Our target is dihydrofolate reductase from Actinomycetota, with this sequence: MKTVYYTASSLDGYIVDENQSLDWLTSRDITPDGPFGYEQFIETIGVLVMGASTYEWVVEHGDWSYDQPAWVLTHRPEIAAESHPMQVFSGDVAELHPELVAAAGGKDVWVVGGGDVAAQFVAADLIDEIIVSYAPCTLGVGSRVLPMRSEWVLDDCARNGDFVCARWKRPVLHT

The minibinder we start from is: MKTREELRKMSKQELIDLIIKMDKEKEKAGKLGKREIQRYLIKIGQALFREHPELFQEKDSEAYPIAIRSTMKLFF

Computed backbone of the complex, before any changes:
């Protein structure tokens, strides 16, 4: 069981451009059953956690198709929708994490994003792996994939279509 | 089902008609068929956005919501 930040980014480390468009991302070649692809990834996941902006974006542009339980980190409980199996939380992510692990049922916890939420989990030492698929572009401005200083160990990387994908693991503590 | 190369050679209107048709076919399919059709919808959406990026400015098109939610399944 692991807690994983799995996301896509521009080469220069952004997950949303200044116009909140996905054209830089959805127009590229990548296969869901290829290396680091979504189909393999989502089968390992027992629970989702995301920030309010990520939730609102998914609801607005996507189809809520997750079978897993989900938590949304927000101070605005009114964004909850009865049509989606999700719970609202505000507070310290370290207090939430045991509930996420229990809800995952032996599978992994997926921190969907955004970068600010991922940073909270990293600061609490709760992220085991970061998996980033890098699109072949720079955005120059936008929301950072991980807006903090941190250190990771490269575990594996591969090409998937137009993307360079990599898994980075928490450093092993040698004491 | 068409390959990525075949889809990229289709006209914009042909891709629009195809993605709408396949979205309706997905509603009728059983579980295994839904998975196969969903993979195909992703390919069609990728071709639409790659070859006809002006679709991002045509959000009231019937094809746009199908294409965006399908291609989002690559990442979300």
């Amino acid at each position: 069981m692991k807690t994983v930040y799995y996301t896509a980014s521009s080469l220069d480390g952004y997950i949303v451009d200044e116009n909140q468009s996905l054209d830089w991302l959805t127009s590229r070649d990548i296969t869901p059953d290829g290396p680091f692809g979504y189909e393999q990834f989502i089968e390992t996941i027992g629970v989702l956690v995301m920030g309010a902006s990520t939730y609102e974006w998914v609801v607005e542009h996507g189809d809520w198709s997750y079978d897993q339980p989900a938590w949304v980190l927000t101070h605005r409980p009114e964004i909850a929708a009865e049509s989606h199996p999700m719970q609202v939380f505000s507070g310290d992510v370290a207090e939430l994490h045991p509930e996420l692990v229990a809800a995952a049922g032996g599978k992994d916890v997926w921190v969907v994003g955004g970068g600010d939420v991922a940073a909270q989990f990293v600061a609490a030492d709760l992220i085991d792996e970061i998996i980033v698929s890098y699109a072949p572009c720079t955005l120059g401005v936008g929301s950072r994939v991980l807006p903090m200083r941190s250190e990771w160990v490269l575990d594996d990387c591969a090409r998937n279509g137009d993307f360079v994908c990599a898994r980075w693991k928490r450093p092993v503590l040698h004491t | 089902m068409k390959t990525r190369e075949e889809l990229r050679k289709m006209s914009k209107q042909e891709l629009i008609d195809l993605i709408i048709k396949m979205d309706k076919e997905k509603e009728k399919a059983g579980k295994l068929g839904k998975r196969e059709i969903q993979r195909y919808l992703i390919k069609i959406g990728q071709a639409l956005f790659r070859e006809h990026p002006e679709l991002f400015q045509e959000k009231d098109s019937e094809a746009y919501p199908i294409a965006i939610r399908s291609t989002m399944k690559l990442f979300f």

Everything here about binding is inferred from computed structures, and neither structures nor outcomes have been measured.

Trial 1 tests F76L against the target: a probable improvement. The binder's Phe76 rests against the target's Trp57 and Val112, while its backbone hydrogen-bonds to Tyr38 and Tyr66. Leucine gives up Val112 and keeps the rest, and the binder's Ile68 now reaches Trp57 too. A smaller hydrophobic side chain may simply fit more comfortably here. This variant becomes the incumbent, our best design so far.

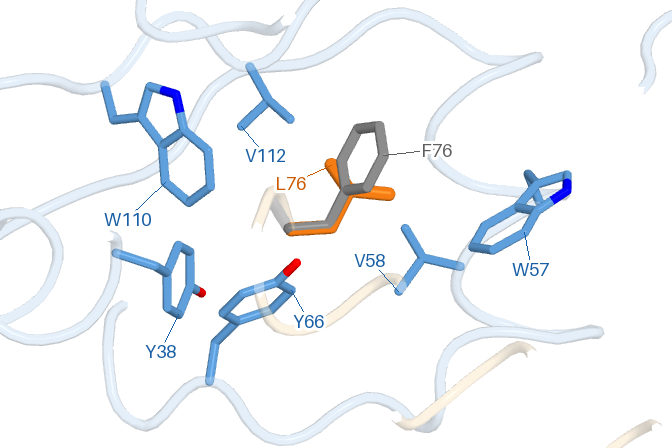
F76L, with the old side chain gray, the new one orange, and target residues including Trp57 and Val112 blue. In every panel, a dashed line is a polar contact in that particular model; the discussion ignores those that don't recur across predictions.

In trial 2, if the binder takes on Q46E, its engagement with the target will likely be severely impaired. The binder's Gln46 hydrogen-bonds to the target backbone at Arg28 and Ile30. Glutamate has a similar shape, but it is negatively charged and cannot donate hydrogen bonds. That may be the trouble, although the variant cannot be placed reliably enough to read its contacts. We keep glutamine.

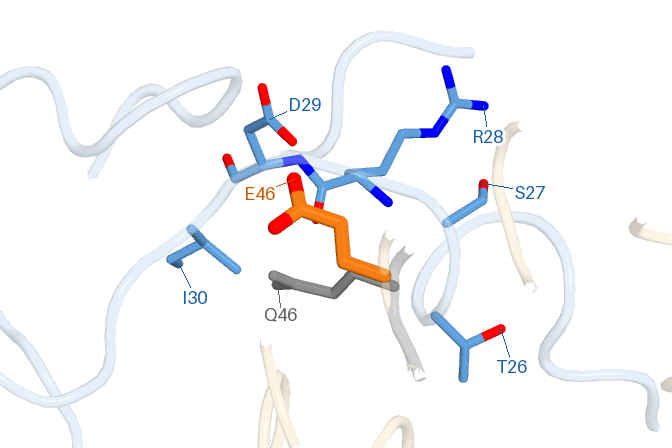
Q46E, laid onto the earlier design's pose, beside the target's Arg28, Asp29 and Ile30.

Once trial 3 puts L74Y and F75L in the sequence, predicted affinity is far lower. The binder's Phe75 nestles among the target's Ala8, Leu25, Ile30 and Phe163; leucine reaches only Leu25. Next door, Tyr74 picks up the target's Phe163 and the Leu25 backbone but lets go of Thr31 and Pro32. An underfilled hydrophobic pocket is a plausible cause, though we cannot separate the replacements. Neither stays.

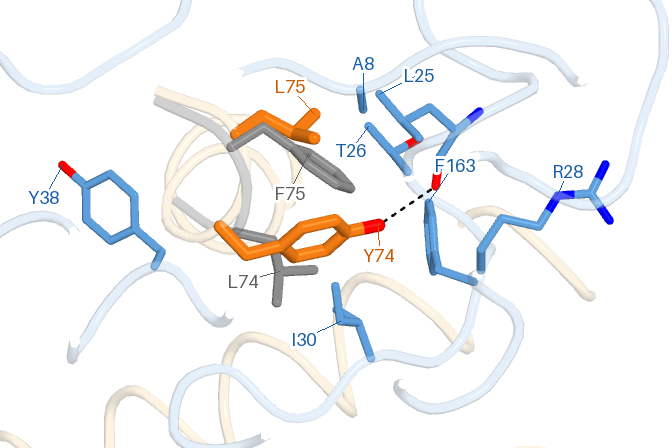
L74Y and F75L among the target's Ala8, Leu25, Ile30 and Phe163.

With P65K and I68L, in trial 4, modelled binding comes out stronger than for the incumbent. The binder's Pro65 only grazes the target's His61, and lysine finds no lasting partner. Leu68 keeps isoleucine's contact with the target's Trp57 and adds His61. Both positions lie in the binder's fifth helix, so the gain could reflect better packing, a steadier helix without proline, or both. The pair goes forward.

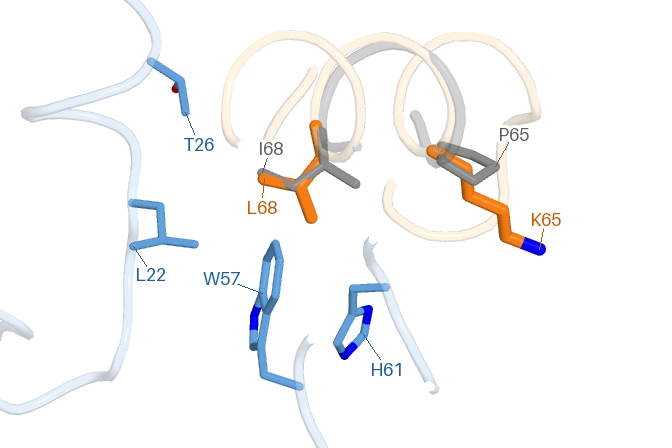
I68L and P65K near the target's Trp57 and His61.

Trial 5 tests Q46L and F56H: a probable impairment. Leucine cannot make Gln46's hydrogen bonds to the target backbone, and only brushes that stretch. The binder's His56 stays against the target's Asp23 but lacks phenylalanine's contact with Leu22. Either loss could matter, and the incumbent stands.

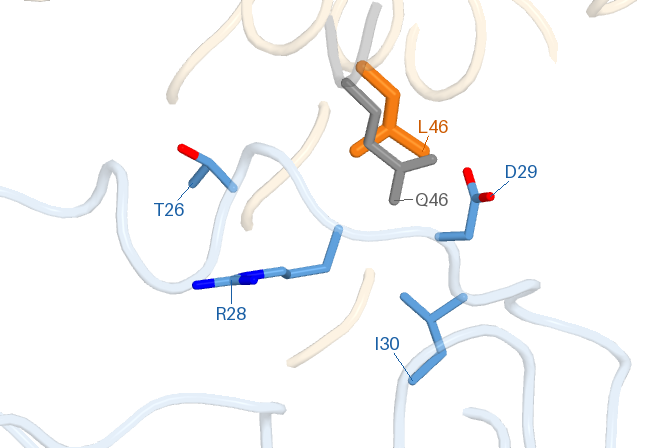
Q46L beside the target's Thr26, Arg28 and Ile30.

If the binder takes on Q46W, as in trial 6, its engagement will likely be weakened. Tryptophan leans on the target's Ser27 and still hydrogen-bonds to the Arg28 backbone, but the bond to Ile30 is gone. Glutamine stays, and its advantage over glutamate, leucine and tryptophan seems to be a compact, neutral amide that can both donate and accept.

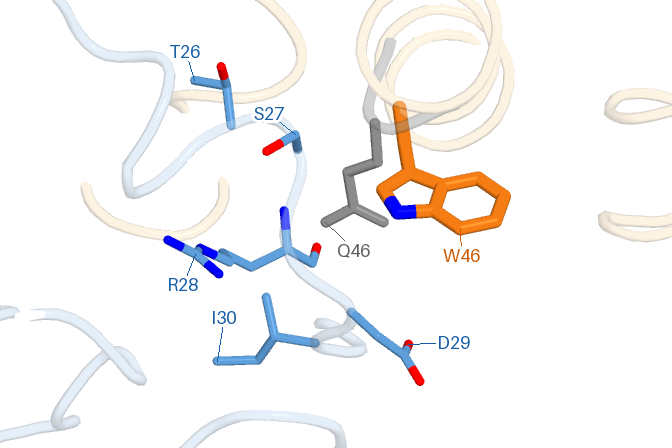
Q46W beside the target's Ser27, Arg28 and Ile30.

Once L55F and F56L are in the sequence, in trial 7, affinity is expected to be about unchanged. Binder position 55 has no persistent target contact with either side chain. Leu56 holds on to the target's Asp23 and loses Leu22, while the binder's Arg50 gains a salt bridge to the target's Asp162. Perhaps the Leu22 contact matters little, or the changes cancel. We keep the incumbent.

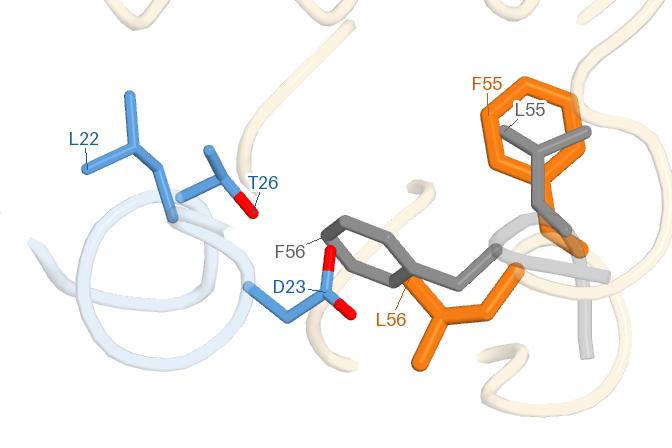
F56L and L55F with the target's Leu22, Asp23 and Thr26.

With R39T, trial 8, computed binding is weaker than the incumbent's. From the third helix, the binder's Arg39 forms salt bridges with the target's Asp33 and Glu39. Threonine, short and neutral, holds neither, which suggests that this acidic patch calls for reach and positive charge. Arginine remains.

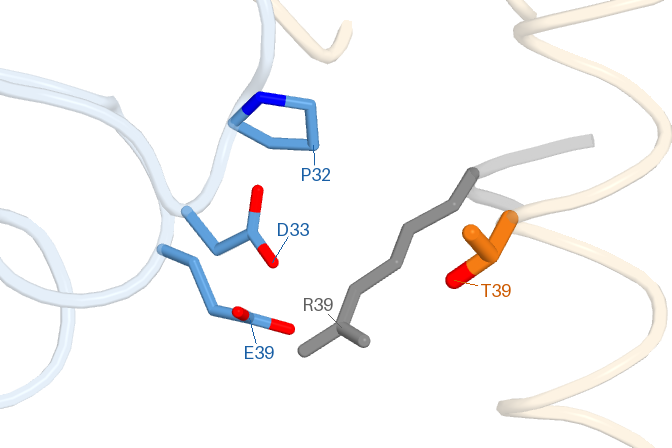
R39T near the target's Pro32, Asp33 and Glu39.

Trial 9 tries R8K and L76W on the target: a probable setback. Lysine keeps the charge of the binder's Arg8, yet loses its salt bridge to the target's Asp29. At the binder's tip, Trp76 retains the backbone hydrogen bonds but trades the target's Trp57 and Val58 for Leu22 and Leu25. A preference for modest size there would agree with trial 1, but the lost bridge may also contribute. Both are dropped.

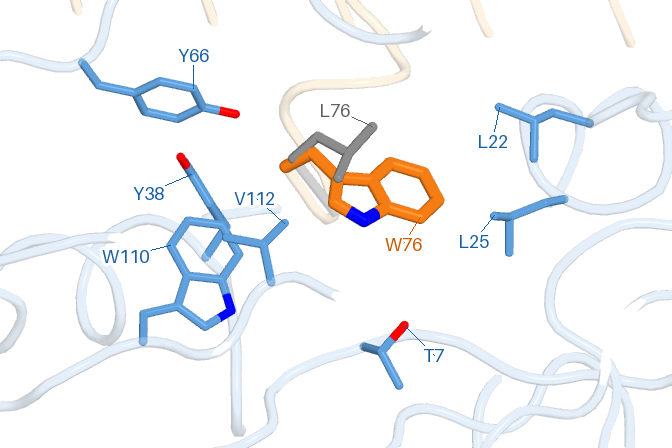
L76W among the target's Leu22, Leu25, Tyr38 and Tyr66.

In trial 10, if the binder takes on R50N and M72L, its engagement will likely suffer. Asparagine forfeits Arg50's salt bridge to the target's Asp29. The binder's flexible Met72 spans the target's Leu22, Leu25, Thr26 and Trp57, whereas branched leucine meets only Trp57 and His61. Lost charge and poorer packing are both candidates, and neither replacement is kept.

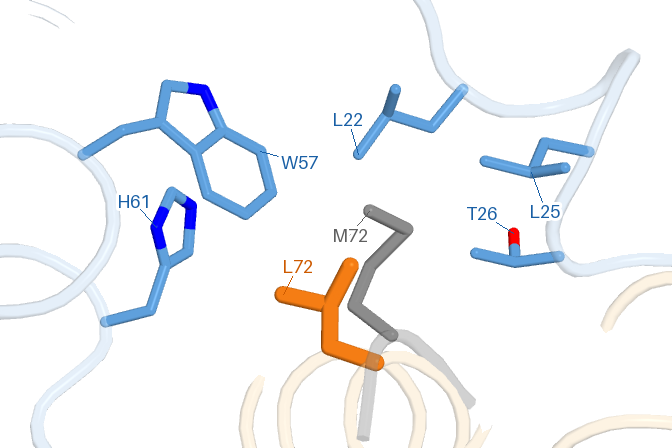
M72L among the target's Leu22, Leu25, Trp57 and His61.

Once trial 11 introduces K73H, predicted affinity is lower. The binder's Lys73 lies along the target's Tyr38 and hydrogen-bonds to Ser65 and the Asp63 backbone. Histidine merely skims Tyr38 and Ser65, presumably too short and stiff to do the same job. Lysine stays.

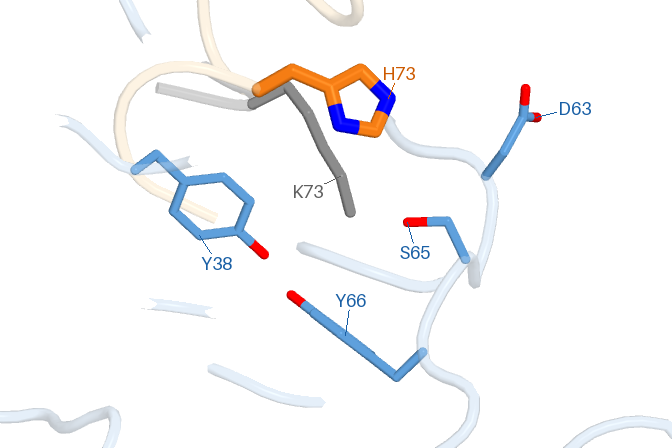
K73H near the target's Tyr38, Asp63 and Ser65.

With F56Y and L74A, in trial 12, modelled binding comes out stronger than for the incumbent. The binder's Tyr56 stays against the target's Asp23 and exchanges the Leu22 contact for a hydrogen bond to Thr26, which phenylalanine has no hydroxyl to make. Ala74 gives up most of leucine's packing against the target's Ile30, Thr31 and Pro32, while the binder's Arg4 and Arg39 gain contacts along that loop. The hydroxyl may help, or alanine may let the loop settle closer. Both enter the incumbent.

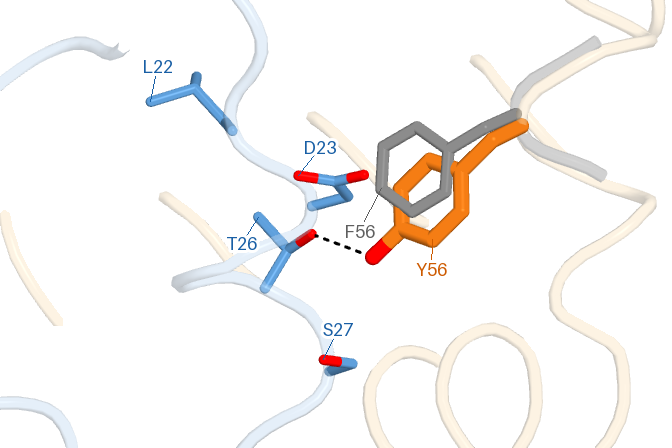
F56Y beside the target's Leu22, Asp23 and Thr26.

Trial 13 tests R50E and Y56D: probably a large impairment. Glutamate loses Arg50's salt bridges to the target's Asp29 and Asp162. The binder's Asp56 hydrogen-bonds to the target's Ser21 instead of Thr26, but brings negative charge close to Asp23. Both replacements put acids near acids, a likely source of the damage, and we keep neither.

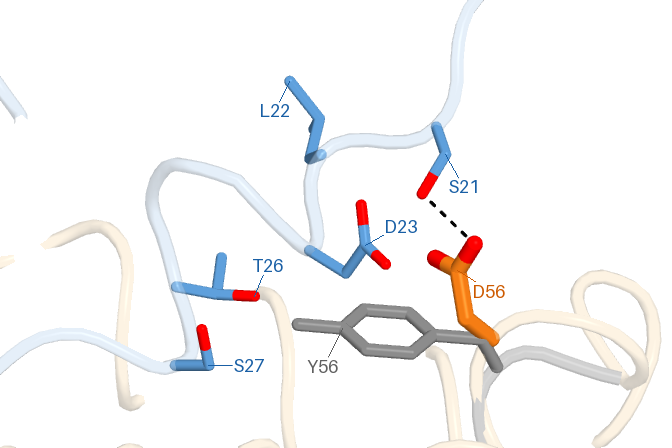
Y56D beside the target's Ser21, Asp23 and Thr26.

If the binder takes on R8D and R39N, in trial 14, its engagement will likely be much poorer. Asp8 loses arginine's bridge to the target's Asp29. Asn39 still touches the target's Pro32 and hydrogen-bonds to Glu39, but the bridges to Asp33 and Glu39 disappear. Together they appear to erode the charge match, so the incumbent holds.

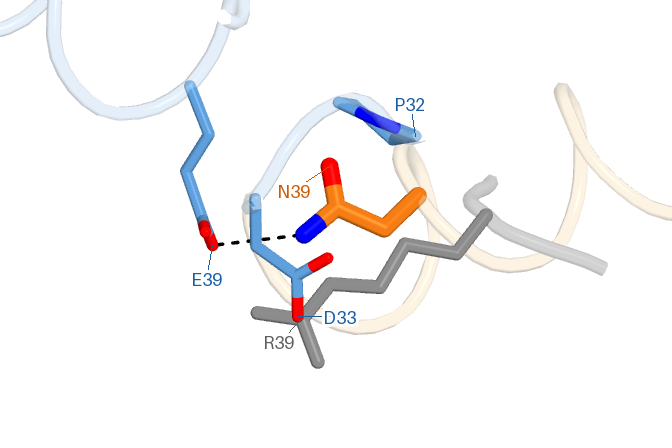
R39N near the target's Pro32, Asp33 and Glu39.

Once R4Y and M72W are in the sequence, in trial 15, expected affinity is far lower. Tyr4 still rests on the target's Asp29, but without Arg4's salt bridge or its hydrogen bond to the Ile30 backbone. Trp72 keeps the target's Leu22 and Trp57 and loses Leu25 and Thr26. Salt bridges elsewhere rearrange too, so the added bulk may shift the binder, though neither replacement is tested alone. Both are set aside.

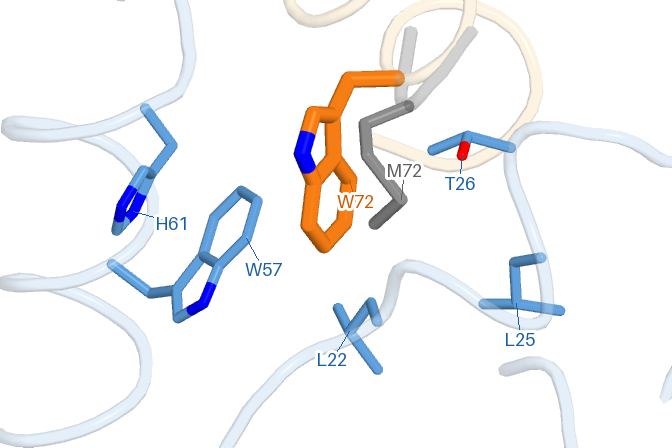
M72W among the target's Leu22, Leu25, Thr26 and Trp57.

The best design overall is therefore that of trial 12, carrying F56Y, P65K, I68L, L74A and F76L. Its interface is modelled with confidence, and it is predicted to bind far better than the start. Here is its sequence: MKTREELRKMSKQELIDLIIKMDKEKEKAGKLGKREIQRYLIKIGQALFREHPELYQEKDSEAYKIALRSTMKAFL

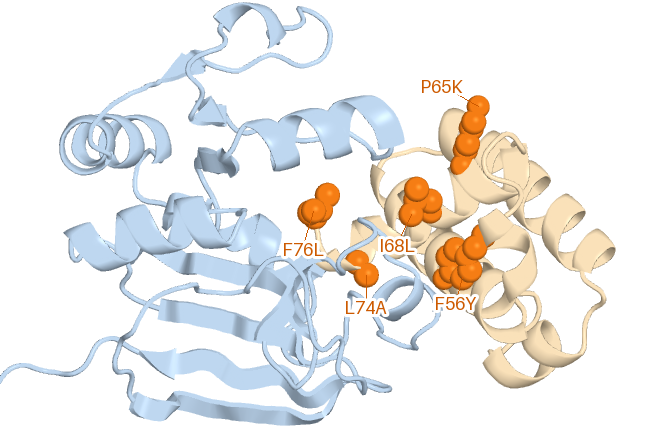
The whole final complex, with the target pale blue, the binder pale orange, and side chains that differ from the start as orange spheres.

So what does this target want? The predictions favor long, positive side chains facing its acids: binder arginines at 4, 8 and 50 around the target's Asp29, and at 39 against Asp33 and Glu39. They favor well-placed hydrogen bonds, from the binder's Gln46 to the target backbone, from Lys73 to the target's Asp63 and Ser65, and possibly from Tyr56 to its Thr26.

For the hydrophobic surface around the target's Leu25 and Trp57, they favor matched sizes on the binder: phenylalanine at 75, methionine at 72 and leucines at 68 and 76, with alanine sufficient at 74. Only positions 39, 46, 73 and 76 are tested alone, so the other preferences are less certain. What the predictions discourage is placing acids opposite the target's acids, shortening the side chains that reach its polar groups, shrinking the binder's Phe75, and assuming that a bigger ring will pack better.